Client: What stands out about this site?

Consultant: An aspartate in a target loop, approached by three binder loops at once. The target is a GNAT family acetyltransferase from Flavobacteriales. Every structure and binding effect discussed here is computed, not measured.

Client: The target sequence is MPQLIELGNKADMLEQLSIIQQLYPDYTLEIYGDLLDKMIPHNYKQLIVVENGITMGLAGFWIGTKLWCGKYLEMDNVVVHEDFRSKGIGSIMTNYLNQKAIDENCNMIALDAYTTNFGAQKFYMNHGFVPKGFHFVKYLK

The starting antibody Fv is VH: EVQLVESGGGLVKPGGSLKLSCAASGFKVKEYRMSWVRQSPEKRLEWVAEVMALDDTTYYPDTLTGRFTISRDNAKNTLYLEMTSLRSEDTAMYYCASDSRDFAYWGQGTLVTVSA VL: DIVMTQSPSSLAVSVGEKVTMSCRSSQSVFNENEEKDLLAWFQQKPGQSPKMLIYWASNRASGVPDRFTGSGSGTDFTLTISSVQAEDLAVYYCKQRKKGITFGGGTKLEIK

Modelled complex:
Amino acid sequence: MPQLIELGNKADMLEQLSIIQQLYPDYTLEIYGDLLDKMIPHNYKQLIVVENGITMGLAGFWIGTKLWCGKYLEMDNVVVHEDFRSKGIGSIMTNYLNQKAIDENCNMIALDAYTTNFGAQKFYMNHGFVPKGFHFVKYLK
Amino acid sequence: EVQLVESGGGLVKPGGSLKLSCAASGFKVKEYRMSWVRQSPEKRLEWVAEVMALDDTTYYPDTLTGRFTISRDNAKNTLYLEMTSLRSEDTAMYYCASDSRDFAYWGQGTLVTVSA
Amino acid sequence: DIVMTQSPSSLAVSVGEKVTMSCRSSQSVFNENEEKDLLAWFQQKPGQSPKMLIYWASNRASGVPDRFTGSGSGTDFTLTISSVQAEDLAVYYCKQRKKGITFGGGTKLEIK
Repeated sequence: MPQLIELGNKADMLEQLSIIQQLYPDYTLEIYGDLLDKMIPHNYKQLIVVENGITMGLAGFWIGTKLWCGKYLEMDNVVVHEDFRSKGIGSIMTNYLNQKAIDENCNMIALDAYTTNFGAQKFYMNHGFVPKGFHFVKYLK
Repeated sequence: EVQLVESGGGLVKPGGSLKLSCAASGFKVKEYRMSWVRQSPEKRLEWVAEVMALDDTTYYPDTLTGRFTISRDNAKNTLYLEMTSLRSEDTAMYYCASDSRDFAYWGQGTLVTVSA
Repeated sequence: DIVMTQSPSSLAVSVGEKVTMSCRSSQSVFNENEEKDLLAWFQQKPGQSPKMLIYWASNRASGVPDRFTGSGSGTDFTLTISSVQAEDLAVYYCKQRKKGITFGGGTKLEIK
């Protein structure tokens, strides 16, 4: 039976570099660690799903507050180990973080999905998420 | 200065086994994805094994699964490739490599010849 | 698996001429999280191990001369040598790491 573990410190998060590299293949330990140093003070944490010493999935999350929604949980860096796809790991993580948001008295749980990622869009809509707006990006470099 | 030095190649009979070593200096093999890549006599390059940073997760091409095992010894800063049930088509120059964004380091290679 | 196809298999040019060579992948090698094509070019001179020239389809590795230019996106990629030098005699390989690691068959560049 898989265990769900929340990671709150840099040392534990650094040990997840291999699954993080499924999202960011070029990240080194140094690059990842430097980014974590900037993210953790702003309430970044990670959820992992572990069985038999293997991390089967990872989901980053932020708990914050905004004027329009109040307290909220945002999912970020969601990844399922490529050898463990189609085993419901994504649903396990999503359901856990939904309950985490309820327990933290959040008004909502949110995420961004790429406009081209139809699989993720379908998955989250099936879990009760609705599209609310567009994320606009302006590249400065 | 970064260096990768392979060793352990040689002549081996079909069905035999061989363990290659790659001694690294100038960086810690624990912290990077490390690979073995072979080059056939026809000069085709083929990735044969990868070990991920830190947690020792390994990957292999589907066609080679079960015969080759990559590992590393972080204390010796050394990468290994254990090859079993060797066949003539495994004859190649074997390189260890770090596939990094800024630069990739390759060793000089070690020749493995499988023939009767 | 992502199949990498290079063309031509060989070519010969004179010093100072411009060379282009092609690398095509059977599926996109674009990583949406990094917003980069995970495509690299390697040069292998006779008797030497491969050396990285280009990463992320168009970024020159450290110490690589400006005459080497990588371009393309998605599934179609090109390596251009703007003014070939004698020392550019080599086989050139492309490689993807979006899904596993696969190499193209190489393009052999000969100097007339």

Where does it sit?

Consultant: Numbering sequentially along the heavy chain (HC) and light chain (LC), that aspartate is target D26. LC CDR1 runs along target L23 to D26 and reaches Y114 and Y139, while HC CDR2 meets the helix around target S18.

Client: Is binding impaired by HC R33->G + HC R101->E?

Consultant: Yes, it is predicted to be impaired. HC R33, in CDR1, touches target Q21 and P25 and hydrogen-bonds to the P25 backbone, while HC R101, in CDR3, rests against target D26. Neither replacement keeps a steady contact, and either loss could be responsible.

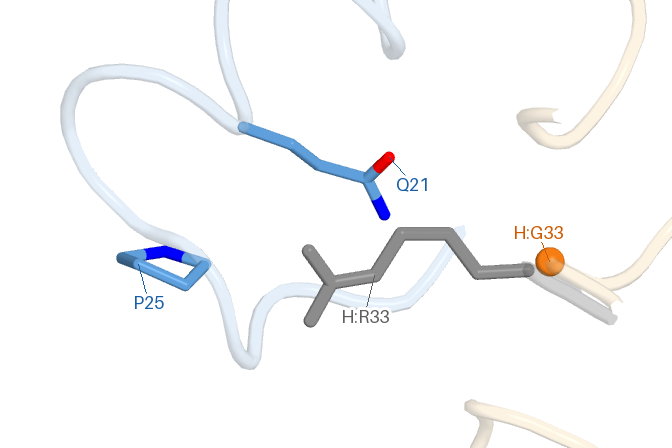
HC R33->G near target Q21 and P25, with the old side chain gray, the new one orange and target residues blue. Dashes in these pictures mark polar contacts in a single prediction; the text goes by what most predictions agree on, which may be fewer bonds.

Client: What consequence does HC R101->S alone have for binding?

Consultant: Essentially none is predicted. Serine still lies against target D26, although HC R33 loses its contact with target Q21. A positive charge at HC 101 seems dispensable.

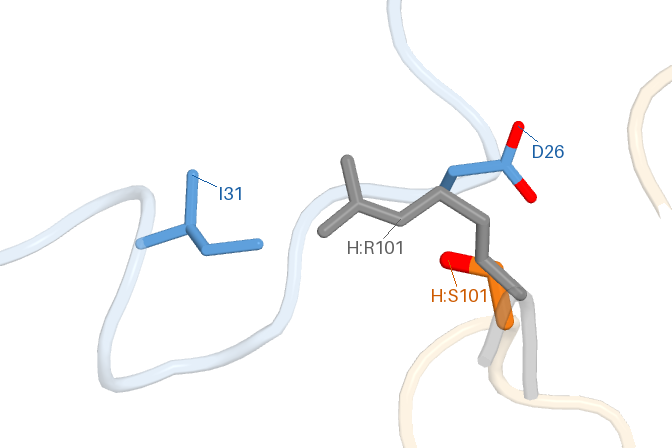
HC R101->S with target D26 and I31.

Client: Is HC R101->H + LC L38->D an upgrade?

Consultant: No, it is a large predicted downgrade, with no reliable placement on the target. LC L38, in CDR1, normally covers target P25. Aspartate would put charge against that nonpolar ring and near target D26, a plausible cause, though the histidine may contribute.

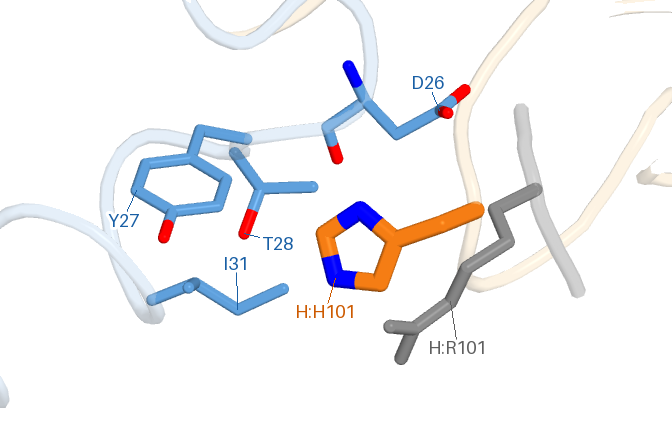
HC R101->H overlaid on the earlier pose, with target D26, Y27, T28 and I31.

Client: Does LC R97->Y impair binding?

Consultant: Not at all; predicted binding is enhanced, making this the best design so far. The CDR3 arginine forms a salt bridge with target D26. Tyrosine hydrogen-bonds there instead and lies against both P25 and D26. That snugger fit apparently outweighs losing the salt bridge and the contact between HC R33 and target Q21.

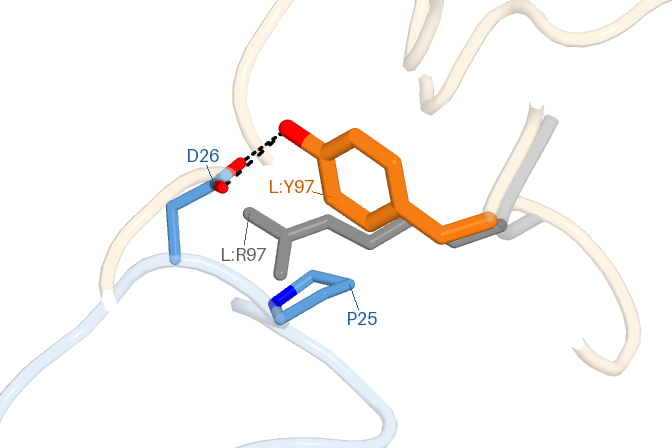
LC R97->Y with target P25 and D26.

Client: With that tyrosine kept, what does LC L38->F do?

Consultant: Modelled binding becomes much weaker. Phenylalanine still meets target P25, but its neighbours suffer: LC N31 loses its hydrogen bond to the target L23 backbone, LC E34 leaves P25, and LC W56 no longer rests against D26. The ring is probably too bulky.

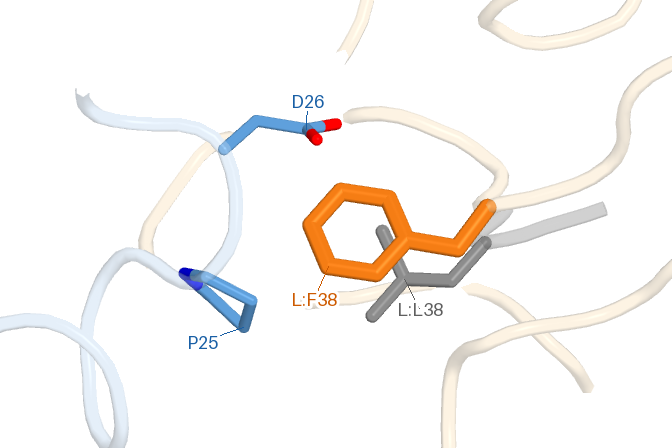
LC L38->F with target P25 and D26.

Client: Is LC N31->E an upgrade on the best design so far?

Consultant: No, the prediction is a steep downgrade. This CDR1 asparagine hydrogen-bonds to the target L23 backbone, and the variant has no dependable pose. Glutamate is longer, cannot donate a hydrogen bond and adds charge to an already acidic loop, any of which might matter.

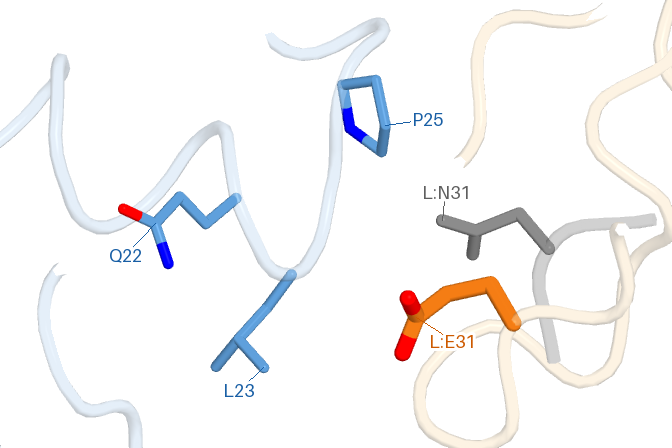
LC N31->E with target Q22, L23 and P25.

Client: Is binding impaired by HC M52->L + LC E34->N?

Consultant: Yes, in the prediction. In HC CDR2, leucine touches target S18 just as methionine does. LC E34 spans target Y24, P25 and D26 and bonds to the D26 backbone, whereas asparagine keeps only Y24. LC N33 also trades two hydrogen bonds for a backbone one to target Y114, and LC L38 leaves P25. That points toward the shortened LC side chain without isolating it.

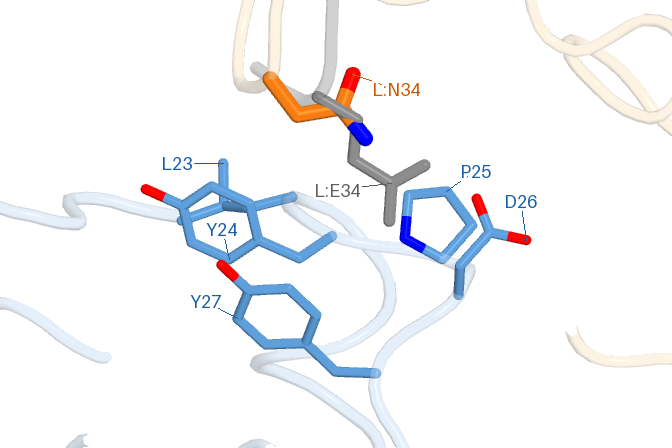
LC E34->N with target L23 through Y27.

Client: How does LC N33->D + LC Y97->L affect binding?

Consultant: It is expected to become far weaker, and the pose is too uncertain to read. LC N33 hydrogen-bonds to the target L23 backbone and Y114. Aspartate lacks its donor group, and leucine cannot repeat the tyrosine's bond to target D26, so both swaps are suspects.

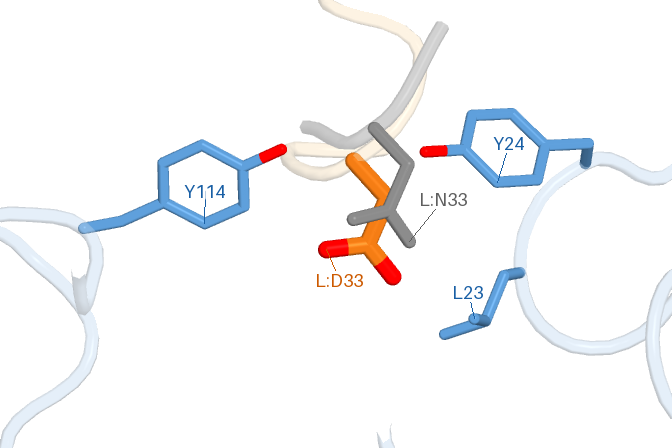
LC N33->D overlaid on the earlier pose, with target L23, Y24 and Y114.

Client: Is HC S100->G + LC N33->H an upgrade?

Consultant: No, a predicted sideways move, so it is not kept. HC 100, in CDR3, only grazes the target, at T28 before and D26 after. Histidine gives up the asparagine's hydrogen bonds but nestles against target L23, Y24 and Y114, while LC E32 gains a bond to target N117. These changes may offset each other.

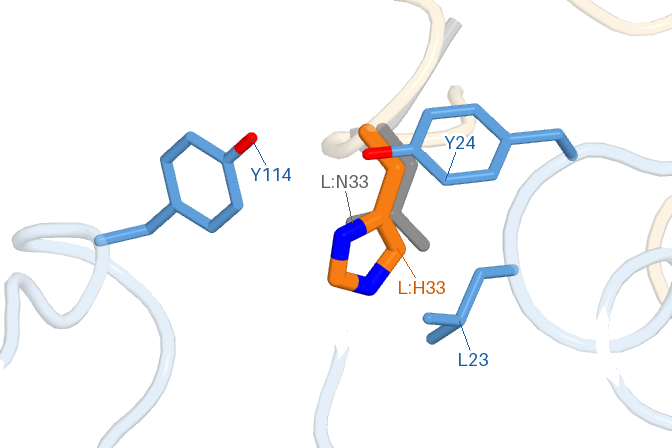
LC N33->H with target L23, Y24 and Y114.

Client: Does HC R101->Y + LC E34->N impair binding?

Consultant: Yes, computed binding drops. Tyrosine sits more firmly against target D26 and I31 than arginine does. However, LC N34 merely brushes Y24 and D26, without the backbone bond, and LC N33 loses its bond to target Y114. Both variants with this asparagine fare worse, suggesting it is too short.

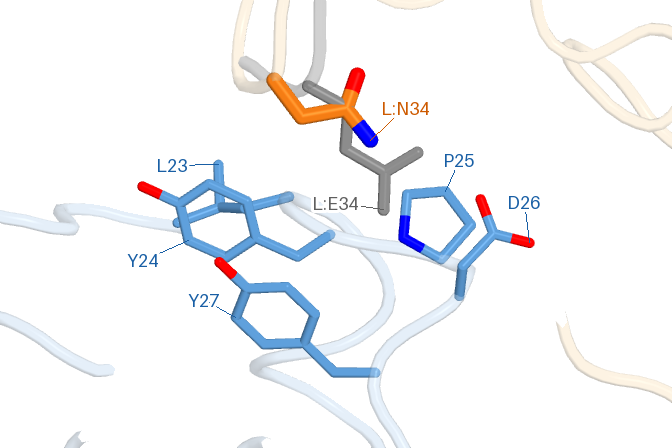
LC E34->N with target L23 through Y27.

Client: What consequence does LC E32->V + LC N33->G have?

Consultant: Predicted binding becomes much weaker. Valine keeps the backbone bond and contact with target Y114 but loses glutamate's bond to T116. Glycine forms neither of the asparagine's bonds and scarcely reaches target L23, Y24 or Y114. LC N31 gains contact with target P25 as LC Y97 loses it. Since the histidine variant holds up, the vacated space at LC 33 may matter more than those two bonds, though valine could share the blame.

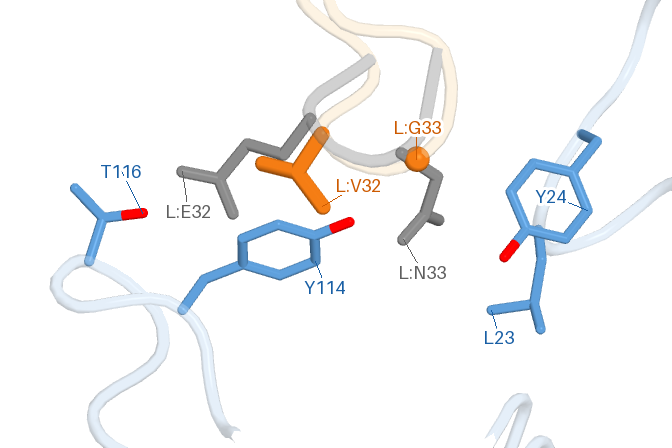
LC E32->V + LC N33->G with target L23, Y24, Y114 and T116.

Client: Is HC R33->L + HC L54->G an upgrade?

Consultant: No, it is a modelled downgrade. Leucine cannot make arginine's bond to the target P25 backbone, and glycine gives up contact with target L17, only skimming L14 and L29. New contacts from HC A53 to target L29 and HC T57 to target S18 apparently fail to compensate.

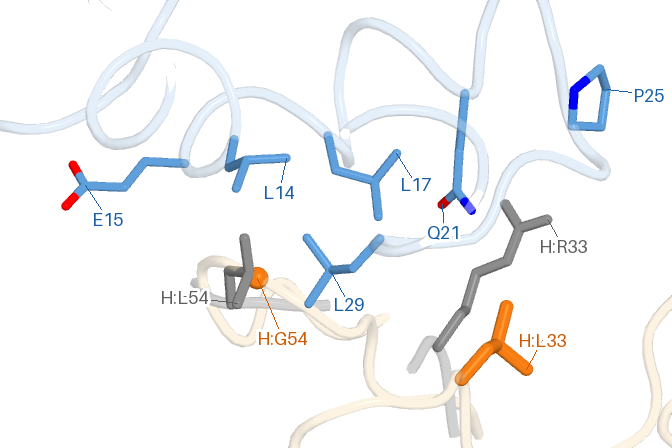
HC R33->L + HC L54->G with target L14, E15, L17, Q21, P25 and L29.

Client: Is binding impaired by HC M52->T + HC T57->R?

Consultant: Not at all; it is predicted to improve, and this becomes the best design so far. HC T57, in CDR2, has no steady partner, but arginine reaches a second target loop, hydrogen-bonding to H81 and forming a salt bridge with D83. Threonine at HC 52 only grazes target S18, so the arginine is the likelier contributor, though neither swap appears alone.

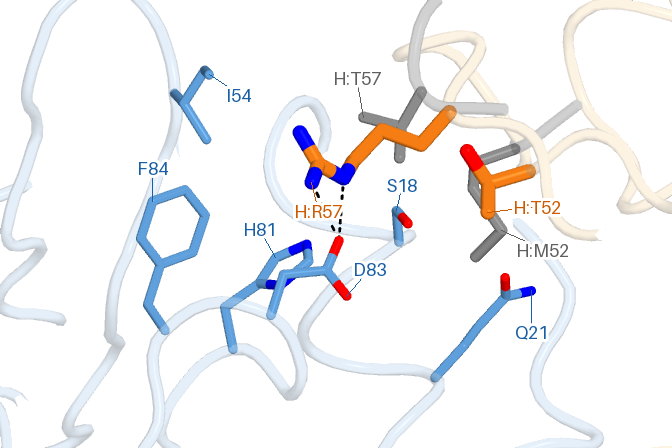
HC M52->T + HC T57->R with target S18, Q21, I54, H81, D83 and F84.

Client: Building on that, what does LC E34->Q + LC Y97->H do?

Consultant: Computed binding becomes stronger, and both swaps carry forward. Glutamine keeps glutamate's reach and backbone bond, removes a negative charge beside target D26, and adds another hydrogen bond to that residue. Histidine retains tyrosine's bond and contact with D26 but leaves P25. Relieved repulsion is a reasonable explanation, although histidine's share is unknown.

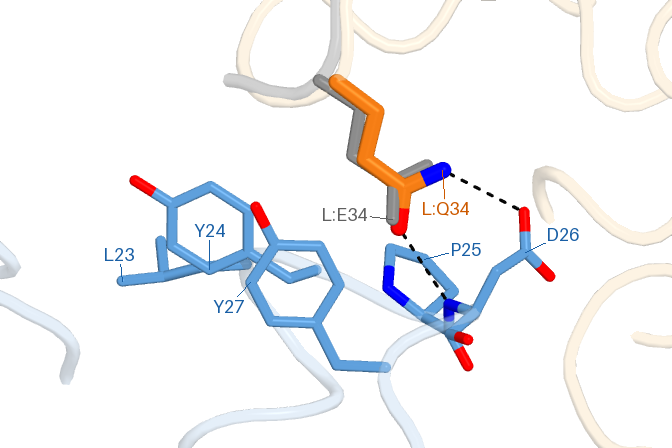
LC E34->Q with target L23 through Y27.

Client: Is LC N31->R + LC H97->R an upgrade?

Consultant: No, it is predicted to be far worse, with no trustworthy pose. LC N31 by now only brushes target L23 and P25, while LC H97 bonds to D26. The starting design docks with arginine at LC 97, so I suspect LC 31, where both long, charged replacements accompany a lost pose.

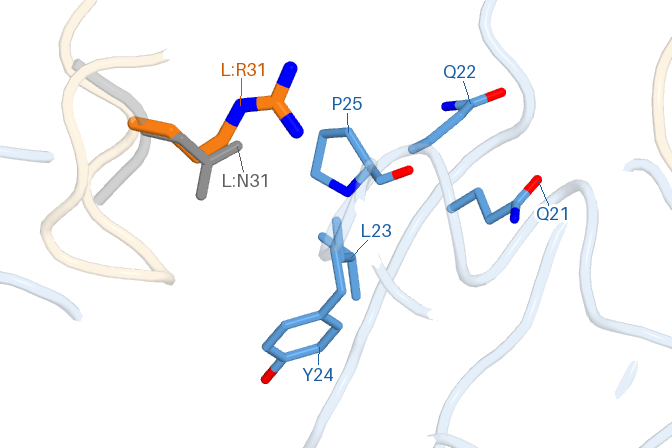
LC N31->R overlaid on the earlier pose, with target Q21 through P25.

Client: Does HC L54->I + LC E35->D impair binding?

Consultant: No, predicted binding is preserved, and the best design so far stands. Isoleucine adds target L17 and L29 to leucine's contact with E15, and aspartate keeps glutamate's contact and hydrogen bond with target Y139. The extra contacts bring no evident gain.

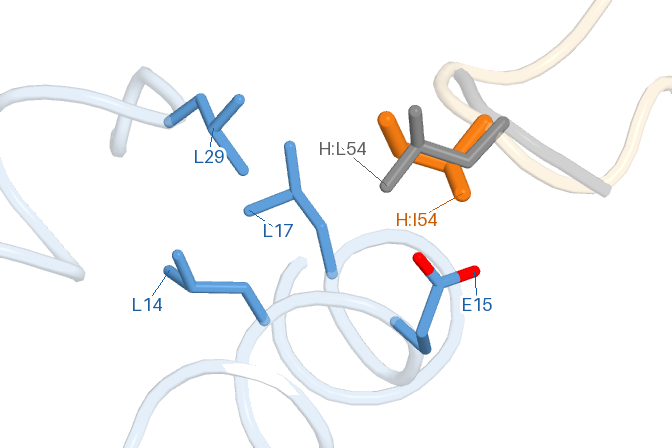
HC L54->I with target L14, E15, L17 and L29.

Client: Which design comes out best overall?

Consultant: The one carrying HC M52->T + HC T57->R + LC E34->Q + LC R97->H. Its interface is confidently modelled, and it is predicted to bind far better than the start.

Its sequence is VH: EVQLVESGGGLVKPGGSLKLSCAASGFKVKEYRMSWVRQSPEKRLEWVAEVTALDDRTYYPDTLTGRFTISRDNAKNTLYLEMTSLRSEDTAMYYCASDSRDFAYWGQGTLVTVSA VL: DIVMTQSPSSLAVSVGEKVTMSCRSSQSVFNENQEKDLLAWFQQKPGQSPKMLIYWASNRASGVPDRFTGSGSGTDFTLTISSVQAEDLAVYYCKQHKKGITFGGGTKLEIK

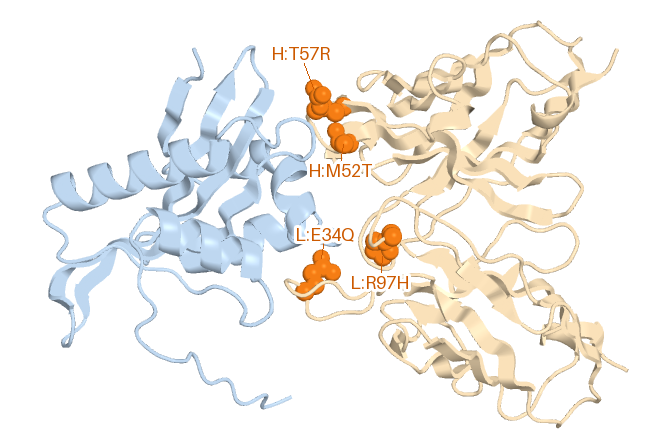
The final complex, with the target pale blue, the binder pale orange and side chains differing from the start as orange spheres.

Client: So what does this target want from a binder?

Consultant: The predictions favor neutral hydrogen-bonding partners around target D26: glutamine at LC 34, histidine or tyrosine at LC 97, and the existing LC W56. Target P25 suits leucine at LC 38 and arginine at HC 33 to bond its backbone. Beside target L23, they favor a compact asparagine at LC 31 and asparagine or histidine at LC 33, with acidic LC 32 and LC 35 reaching target T116 and Y139. On the other flank, they favor arginine at HC 57 for target D83 and a branched nonpolar residue at HC 54.

They argue against aromatic bulk at LC 38 and long, charged residues at LC 31. Less certainly, since the evidence comes from paired swaps, avoid aspartate at LC 33 or LC 38, a shortened LC 34, leucine at LC 97, and glycine at LC 33, HC 33 or HC 54.